The target is an SCP2 sterol-binding domain-containing protein from Actinomycetota.

Target sequence: MAVKFLSPEWLSEVTTALENHQGFQDAAREMELAIQFNVLDSPLGDTGYHLMITPQAITIALGIREDLDMTISQSYETAAAIMKGSLNVQSAFITGKIKVSGNLAKLMVHRNGIEQWLAAVSDIDVEY

Starting minibinder sequence: PTEEERAQLMMLAAAAAWIILDALNERELLRHLDLVDENIEREGMSDYLKRRFAEVRADAIEVFRAKRRGEPFDAEAFLRRYEQ

Modelled complex:
């Protein structure tokens, strides 16, 4: 049964997917990264979630937080395309479809972990 | 330059750094740098940003060629070049 993108049910599926994805878990052991994802123009309005990764813990939650390492802003259409795998994250960044503010060096250092995150969630049955 | 222009310049430099890290050869590097230039034009970015990205682009080509010759690439140092 599909879960709605950016819903509490989606968040639960993401948590499970991250816990069970060996590639992401391996990457996370070397990460210290806190990202706010802002999604504009969603069916739920402007919304967001944040992902906090340390070697000891991985946390994801709905809502808007400031004072994290970086904020990634994108339209709902862009976020959905990235989640579906039809838009590559590097391409989205290059073409300005995602905007990043904050610690850009950490973005570069942890780009593989971001790709593993997307791989981990790619099989979730999501309603967009 | 405005604070918004400074932030946008850092975004453009980060895009270039990501391209340097992932490009397999110079042709691919140039193709992706062209995409950044196309975005700059499409977004109507300021003359300051157009000028500064021309510098970033030239630096990226030089750094990529050095990387291909075996010199290490330090993305953080590359980004620091464009912090005022």
């Amino acid at each position: 049964m599909a879960v709605k993108f950016l819903s509490p049910e989606w968040l639960s599926e993401v948590t499970t997917a991250l816990e069970n994805h060996q590639g992401f878990q391996d990457a996370a052991r070397e990460m210290e990264l806190a990202i706010q994802f802002n999604v504009l123009d969603s069916p739920l309005g402007d919304t967001g979630y944040h992902l906090m990764i340390t070697p000891q813990a991985i946390t994801i939650a709905l809502g808007i937080r400031e004072d994290l390492d970086m904020t990634i802003s994108q339209s709902y259409e862009t976020a959905a395309a990235i989640m579906k795998g039809s838009l590559n994250v590097q391409s989205a960044f290059i073409t300005g479809k995602i905007k990043v503010s904050g610690n850009l060096a950490k973005l570069m250092v942890h780009r593989n972990g971001i790709e593993q995150w997307l791989a981990a969630v790619s099989d979730i049955d999501v309603e967009y | 330059p405005t604070e918004e222009e400074r932030a946008q310049l850092m975004m453009l430099a980060a895009a270039a750094a990501w391209i340097i890290l992932d490009a397999l050869n110079e042709r691919e590097l140039l193709r992706h740098l062209d995409l950044v230039d196309e975005n700059i034009e499409r977004e109507g970015m300021s003359d300051y940003l157009k000028r500064r990205f021309a510098e970033v682009r030239a630096d990226a080509i030089e750094v990529f060629r050095a990387k291909r010759r075996g010199e290490p690439f330090d993305a953080e140092a590359f980004l620091r070049r464009y912090e005022q």

All structures and binding outcomes described here are computational predictions, and none was measured in an experiment.

## Round 1: Met11 and Ile19

The binder mutations Met11→Phe + Ile19→Asn were predicted to weaken binding greatly, so the starting design remained the incumbent. Met11 had rested against target Phe93, Lys99 and Val100, and Ile19 against target Ile94. The variant could not be placed reliably on the target. A rigid ring at 11 or a polar amide facing Ile94 could have been responsible.

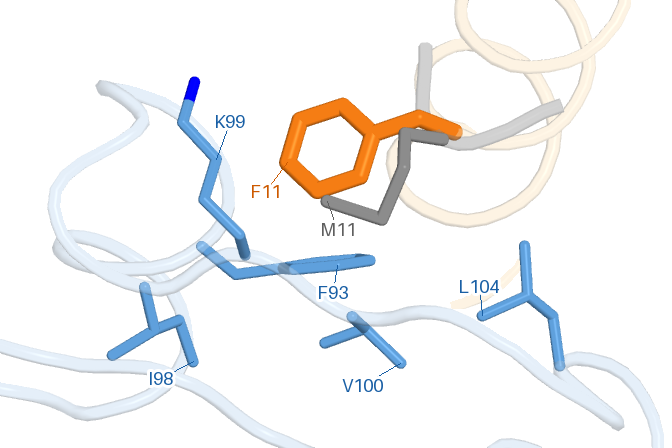
Met11→Phe near target Phe93, Lys99 and Val100, with the old side chain in gray, the new one in orange and target residues in blue. In every panel, a dashed line is a polar contact in that particular model; the text follows the consensus of the predictions, so the two can differ.

## Round 2: Ala15 and His32

Ala15→Ser + His32→Gln was predicted to be beneficial, and the variant became the incumbent. Ser15 kept alanine's contact with target Phe93 and also reached Ile94. Gln32 only grazed target Gln90 and Ile94, whereas histidine had packed against Ile94, and binder Trp18 lost target Leu107. The slightly larger serine may have fitted more snugly, but neither mutation was tested alone.

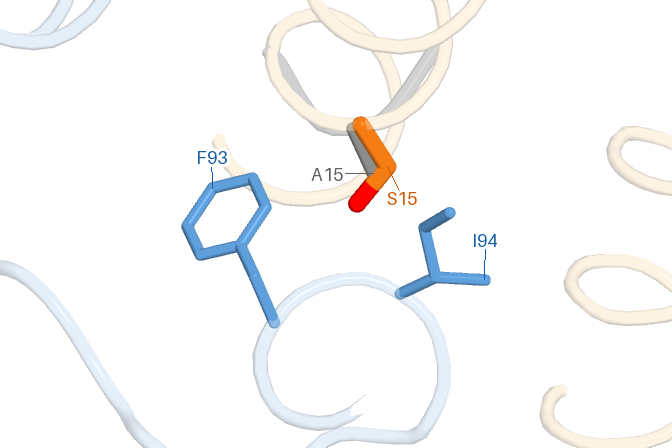
Ala15→Ser beside target Phe93 and Ile94.

## Round 3: Ile19, Asp22 and Ala75

Predicted binding fell sharply with Ile19→Val + Asp22→Asn + Ala75→Ser. Val19 and Ser75 retained their respective target partners, Ile94 and Met108. Asn22, being uncharged, gave up aspartate's salt bridge to target Arg111 and hydrogen-bonded to target Gln90 instead. The lost charge pair was one plausible cost, the smaller side chain at 19 another.

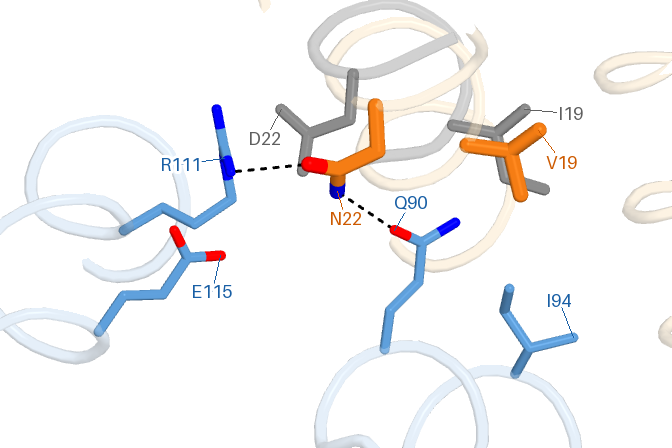
Asp22→Asn + Ile19→Val with target Gln90, Ile94, Arg111 and Glu115.

## Round 4: Gln8

Gln8→Asp was predicted to be deleterious. Neither side chain made a lasting contact with the target, although binder Ser15 lost touch with target Ile94. The contacts at position 8 did not explain the result.

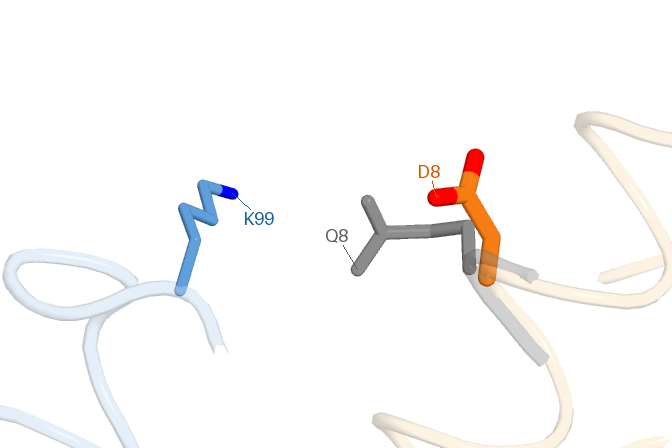
Gln8→Asp near target Lys99.

## Round 5: Ala14, Leu21 and Leu35

Together, Ala14→Ile + Leu21→Glu + Leu35→Ile were predicted to be strongly deleterious. Ile14 added target Leu107 to alanine's partners, Phe93 and Leu104, and Ile35 settled against target Ile94. Glu21 exchanged packing against target Met108 and Arg111 for a salt bridge to that arginine. Meanwhile, binder Ser15 lost target Phe93 and binder Leu79 lost target Leu104, suggesting that the new contacts came at the expense of the surrounding fit.

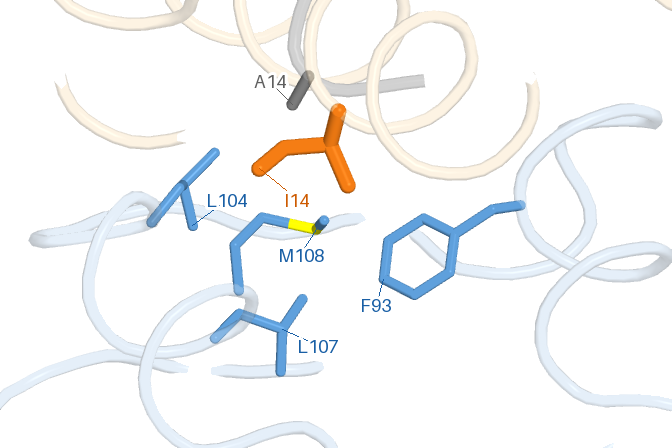
Ala14→Ile among target Phe93, Leu104, Leu107 and Met108.

## Round 6: Asp22 and Glu76

Asp22→Glu + Glu76→Met was predicted to weaken binding. Glu22 preserved the salt bridge to target Arg111 and also touched Gln90, while Met76 stayed against target Ala105. Binder Trp18 regained target Leu107, but binder Ala17 and Ala75 both came away from target Met108, which may have outweighed the gains.

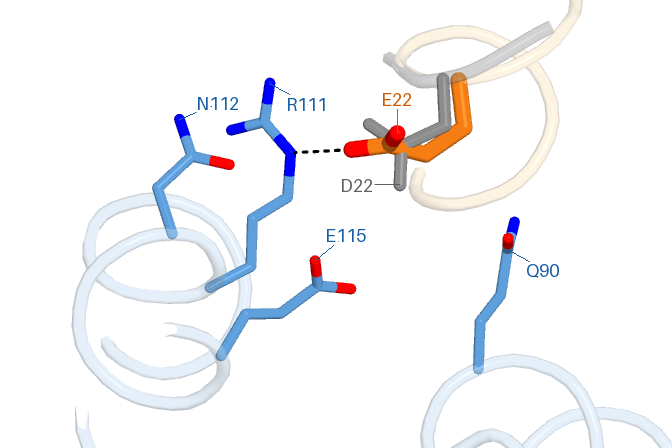
Asp22→Glu with target Gln90, Arg111 and Glu115.

## Round 7: Trp18 and Ile19

A large loss in predicted binding followed Trp18→Phe + Ile19→Val. Tryptophan had spanned target Val89, Gln90, Phe93, Met108 and Arg111, and the smaller ring no longer reached the first two. Val19 merely brushed target Gln90 and Ile94. Trimming two neighboring side chains probably left this surface poorly covered.

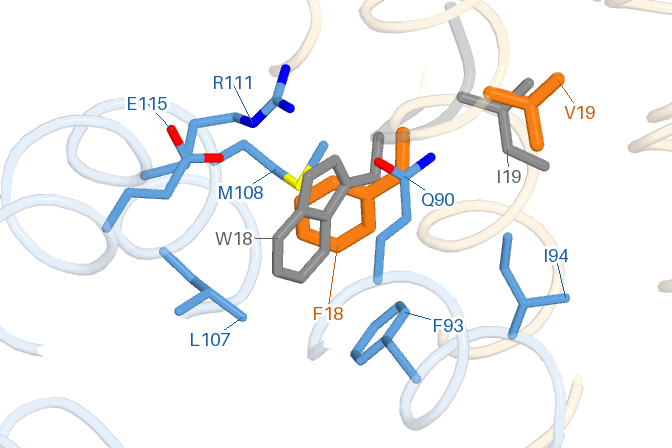
Trp18→Phe + Ile19→Val facing target Gln90, Phe93, Ile94, Met108 and Arg111.

## Round 8: Ser15, Asn39 and Leu79

Ser15→Ala + Asn39→Gln + Leu79→Glu was predicted to be highly deleterious. In the incumbent, Ser15 met target Phe93 and Ile94, Asn39 met target Thr95, and Leu79 met target Leu104 and Ala105. The variant gave no trustworthy binding arrangement. Placing a carboxylate against the nonpolar patch opposite 79 was a plausible cause, though it was not isolated.

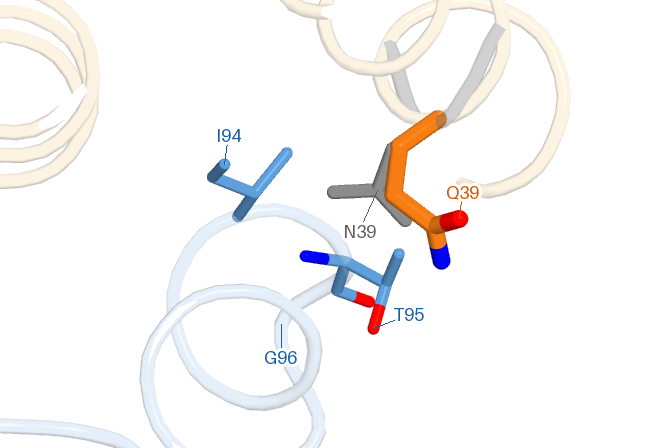
Asn39→Gln near target Ile94, Thr95 and Gly96, with the variant laid onto the earlier design's pose.

## Round 9: Ala14

Ala14→Gly was predicted to be neutral, and the incumbent stood. Alanine had packed against target Phe93 and Leu104, while glycine only skimmed Phe93 and Met108. Binder Ala75 lost target Met108, but binder Asp22 no longer sat close to the like-charged target Glu115. Either the methyl group contributed little or these changes offset one another.

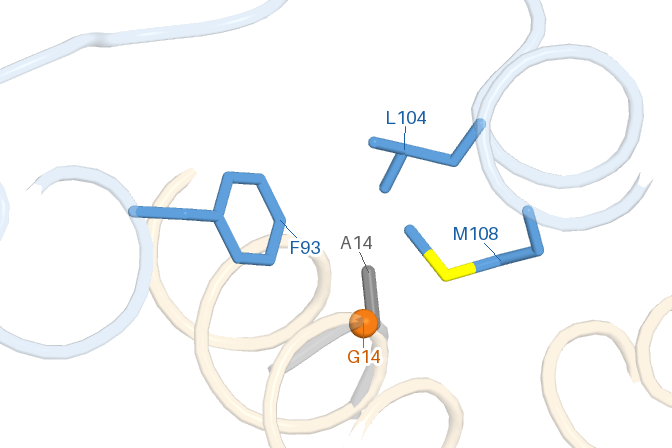
Ala14→Gly beside target Phe93, Leu104 and Met108.

## Round 10: Asp22, Gln32 and Arg42

With Asp22→Tyr + Gln32→Met + Arg42→Leu, binding was predicted to be much weaker. No dependable complex emerged, so the new contacts were unknown. Gln32 had touched the target only lightly and Arg42 had no stable partner there, which put suspicion, without proof, on the loss of Asp22's salt bridge to target Arg111.

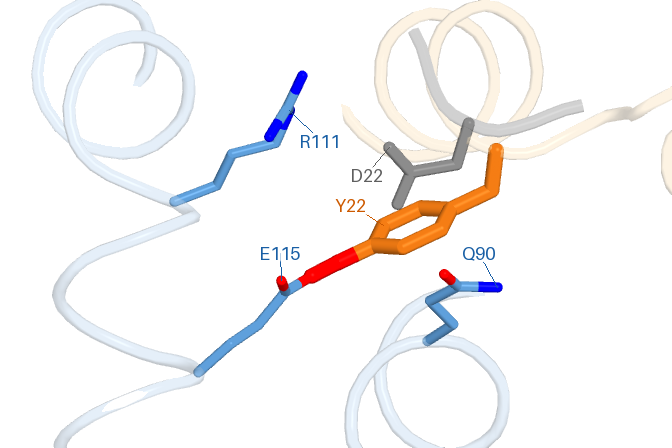
Asp22→Tyr near target Gln90, Arg111 and Glu115.

## Round 11: Trp18 and Arg42

The pair Trp18→Gly + Arg42→Glu was predicted to be deleterious. The indole's broad packing vanished, Gly18 made a backbone hydrogen bond to target Arg111, and position 42 stayed unengaged. The binder shifted, loosening Ile19 from target Ile94 but bringing Leu12 onto it and letting Ser15 hydrogen-bond to target Gln90. This rearrangement may explain why the penalty was smaller than in round 7, although the accompanying mutations also differed.

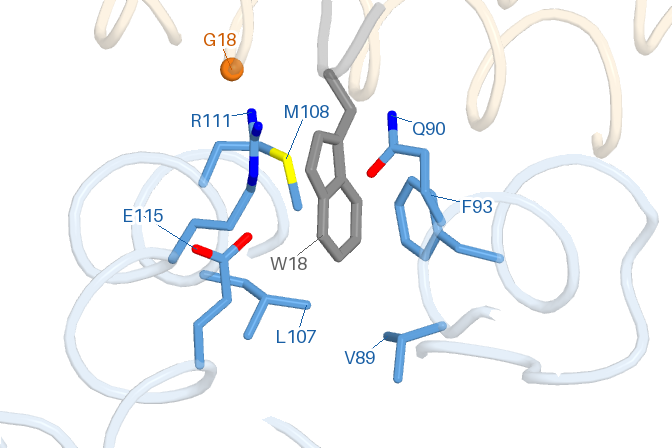
Trp18→Gly with target Val89, Gln90, Phe93, Met108 and Arg111.

## Round 12: Ala14

On its own, Ala14→Leu was predicted to weaken binding severely. Alanine had fitted against target Phe93 and Leu104, but with leucine the binder found no reliable placement. Given the neutral glycine and the poor showing of the isoleucine variant, the likely reading was that this site, though hydrophobic, had little spare room.

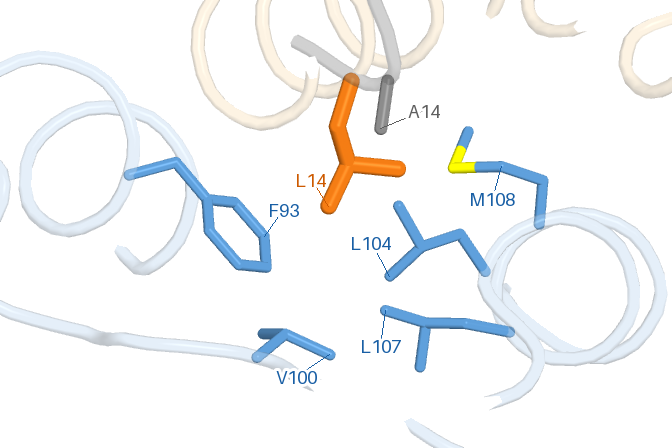
Ala14→Leu among target Phe93, Val100, Leu104, Leu107 and Met108.

## Round 13: Met11

Met11→Asn was predicted to strengthen binding greatly and was carried into a new incumbent. Methionine had lain against target Phe93, Lys99 and Val100. Asparagine kept the Phe93 contact and formed a hydrogen bond to the backbone of Val100, which lies in a strand. A short amide satisfying a backbone polar group apparently suited this spot better than flexible nonpolar packing.

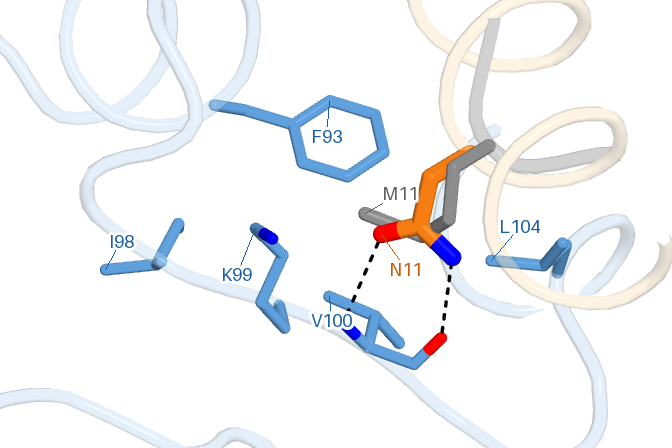
Met11→Asn beside target Phe93, Lys99 and Val100.

## Round 14: Gln8, Met10 and Ala14

Gln8→Asp + Met10→Gln + Ala14→Gly was predicted to be beneficial, and all three entered the incumbent. Asp8 turned a glancing contact with target Lys99 into a salt bridge. Gln10 largely withdrew from target Leu104, and Gly14 replaced packing against target Phe93 and Leu104 with faint contacts to Phe93 and Met108. The salt bridge may have helped, but its share could not be separated. It had not formed in round 4, so the value of Asp8 seemed to depend on nearby binder residues.

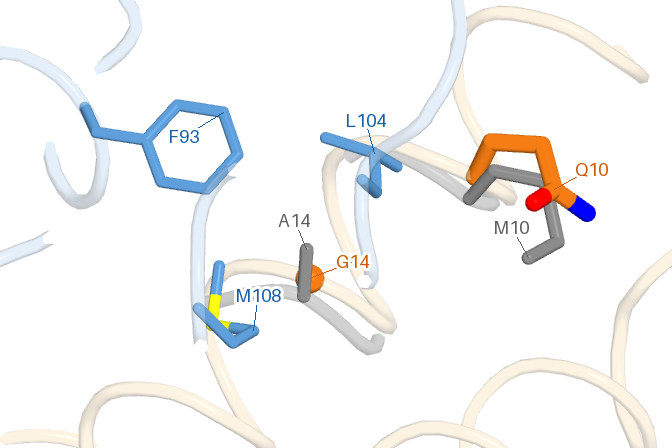
Ala14→Gly + Met10→Gln with target Phe93, Leu104 and Met108.

## Round 15: Ala17 and Val36

Predicted binding weakened with Ala17→Ser + Val36→Met. Both positions went from marginal to fuller contact, Ser17 with target Met108 and Met36 with target Ile94, and binder Asn39 gained a hydrogen bond to the backbone of target Thr95. These gains did not account for the decline, though burying a hydroxyl against methionine could have carried a cost.

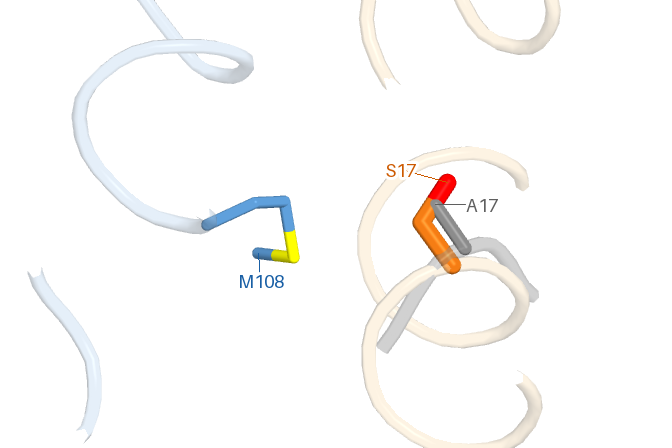
Ala17→Ser next to target Met108.

## Round 16: Glu28 and Phe78

Glu28→Arg + Phe78→Leu was predicted to be deleterious. Neither position engaged the target consistently, before or after. Binder Trp18 and Asn39 gained hydrogen bonds to target Gln90 and Thr95, respectively, while binder Ala75 lost target Met108. The effect was presumably indirect, perhaps through packing between the binder's own helices.

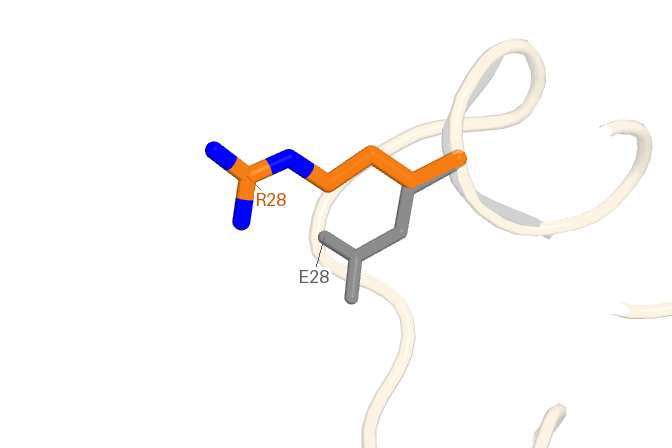
Glu28→Arg, with no target residue close enough to be drawn.

## Round 17: Glu76

The prediction for Glu76→Ala was neutral, and the mutation was not kept. Glutamate had leaned on target Ala105, which alanine scarcely reached. That contact appeared to add little.

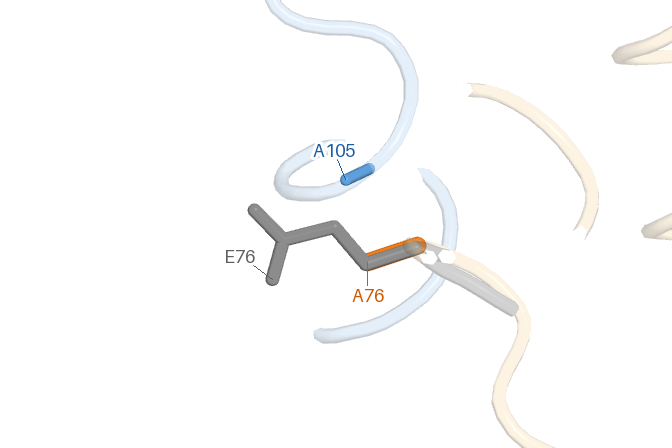
Glu76→Ala beside target Ala105.

## Round 18: Gly44 and Glu83

Gly44→Arg + Glu83→Ser left predicted binding essentially unchanged, and the incumbent was retained. Both positions lay in binder loops and had no persistent target partner in either form. Binder Trp18 gained a backbone hydrogen bond to target Gln90 without evident benefit.

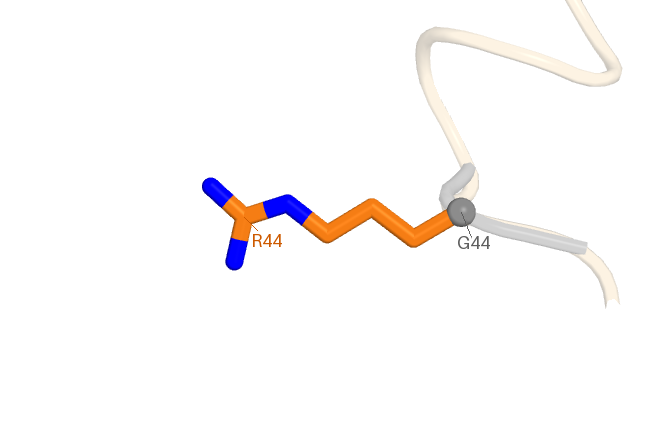
Gly44→Arg, with no target residue near enough to be shown.

## The resulting design

The best design was the incumbent from round 14, carrying Gln8→Asp + Met10→Gln + Met11→Asn + Ala14→Gly + Ala15→Ser + His32→Gln. It was predicted to bind far better than the starting design, through a confidently modelled interface.

Final sequence: PTEEERADLQNLAGSAAWIILDALNERELLRQLDLVDENIEREGMSDYLKRRFAEVRADAIEVFRAKRRGEPFDAEAFLRRYEQ

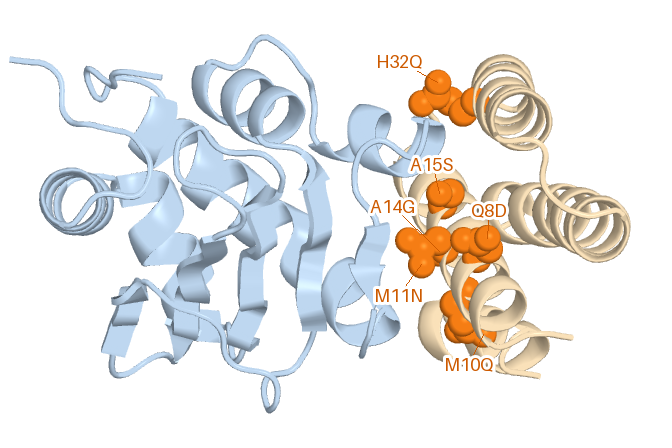
The whole final complex, with the target in pale blue, the binder in pale orange and side chains that differ from the start as orange spheres.

The predictions favored a binder whose first helix lay close against the nonpolar surface formed by target Phe93, Ile94, Leu104 and Met108. Binder Trp18 covered the broadest area, flanked by hydrophobic Ile19 and Leu21, with a small serine at 15 and glycine or alanine at 14. The clearest single gain came from asparagine at 11, hydrogen-bonded to the backbone of target Val100.

Around that core, acidic binder residues paired with the target's basic ones: Asp22 with Arg111, and Asp8 and Glu43 with Lys99. Binder Asn39 met target Thr95, and nonpolar Ala75 and Leu79 on the fourth helix covered target Met108, Leu104 and Ala105. Position 76 and loop positions 44 and 83 tolerated the substitutions tried.

The predictions argued most directly against bulk at position 14. On the less certain evidence of combined mutations, they also disfavored shrinking Trp18 or Ile19, replacing Asp22 even with glutamate, and putting a charge in place of Leu21 or Leu79.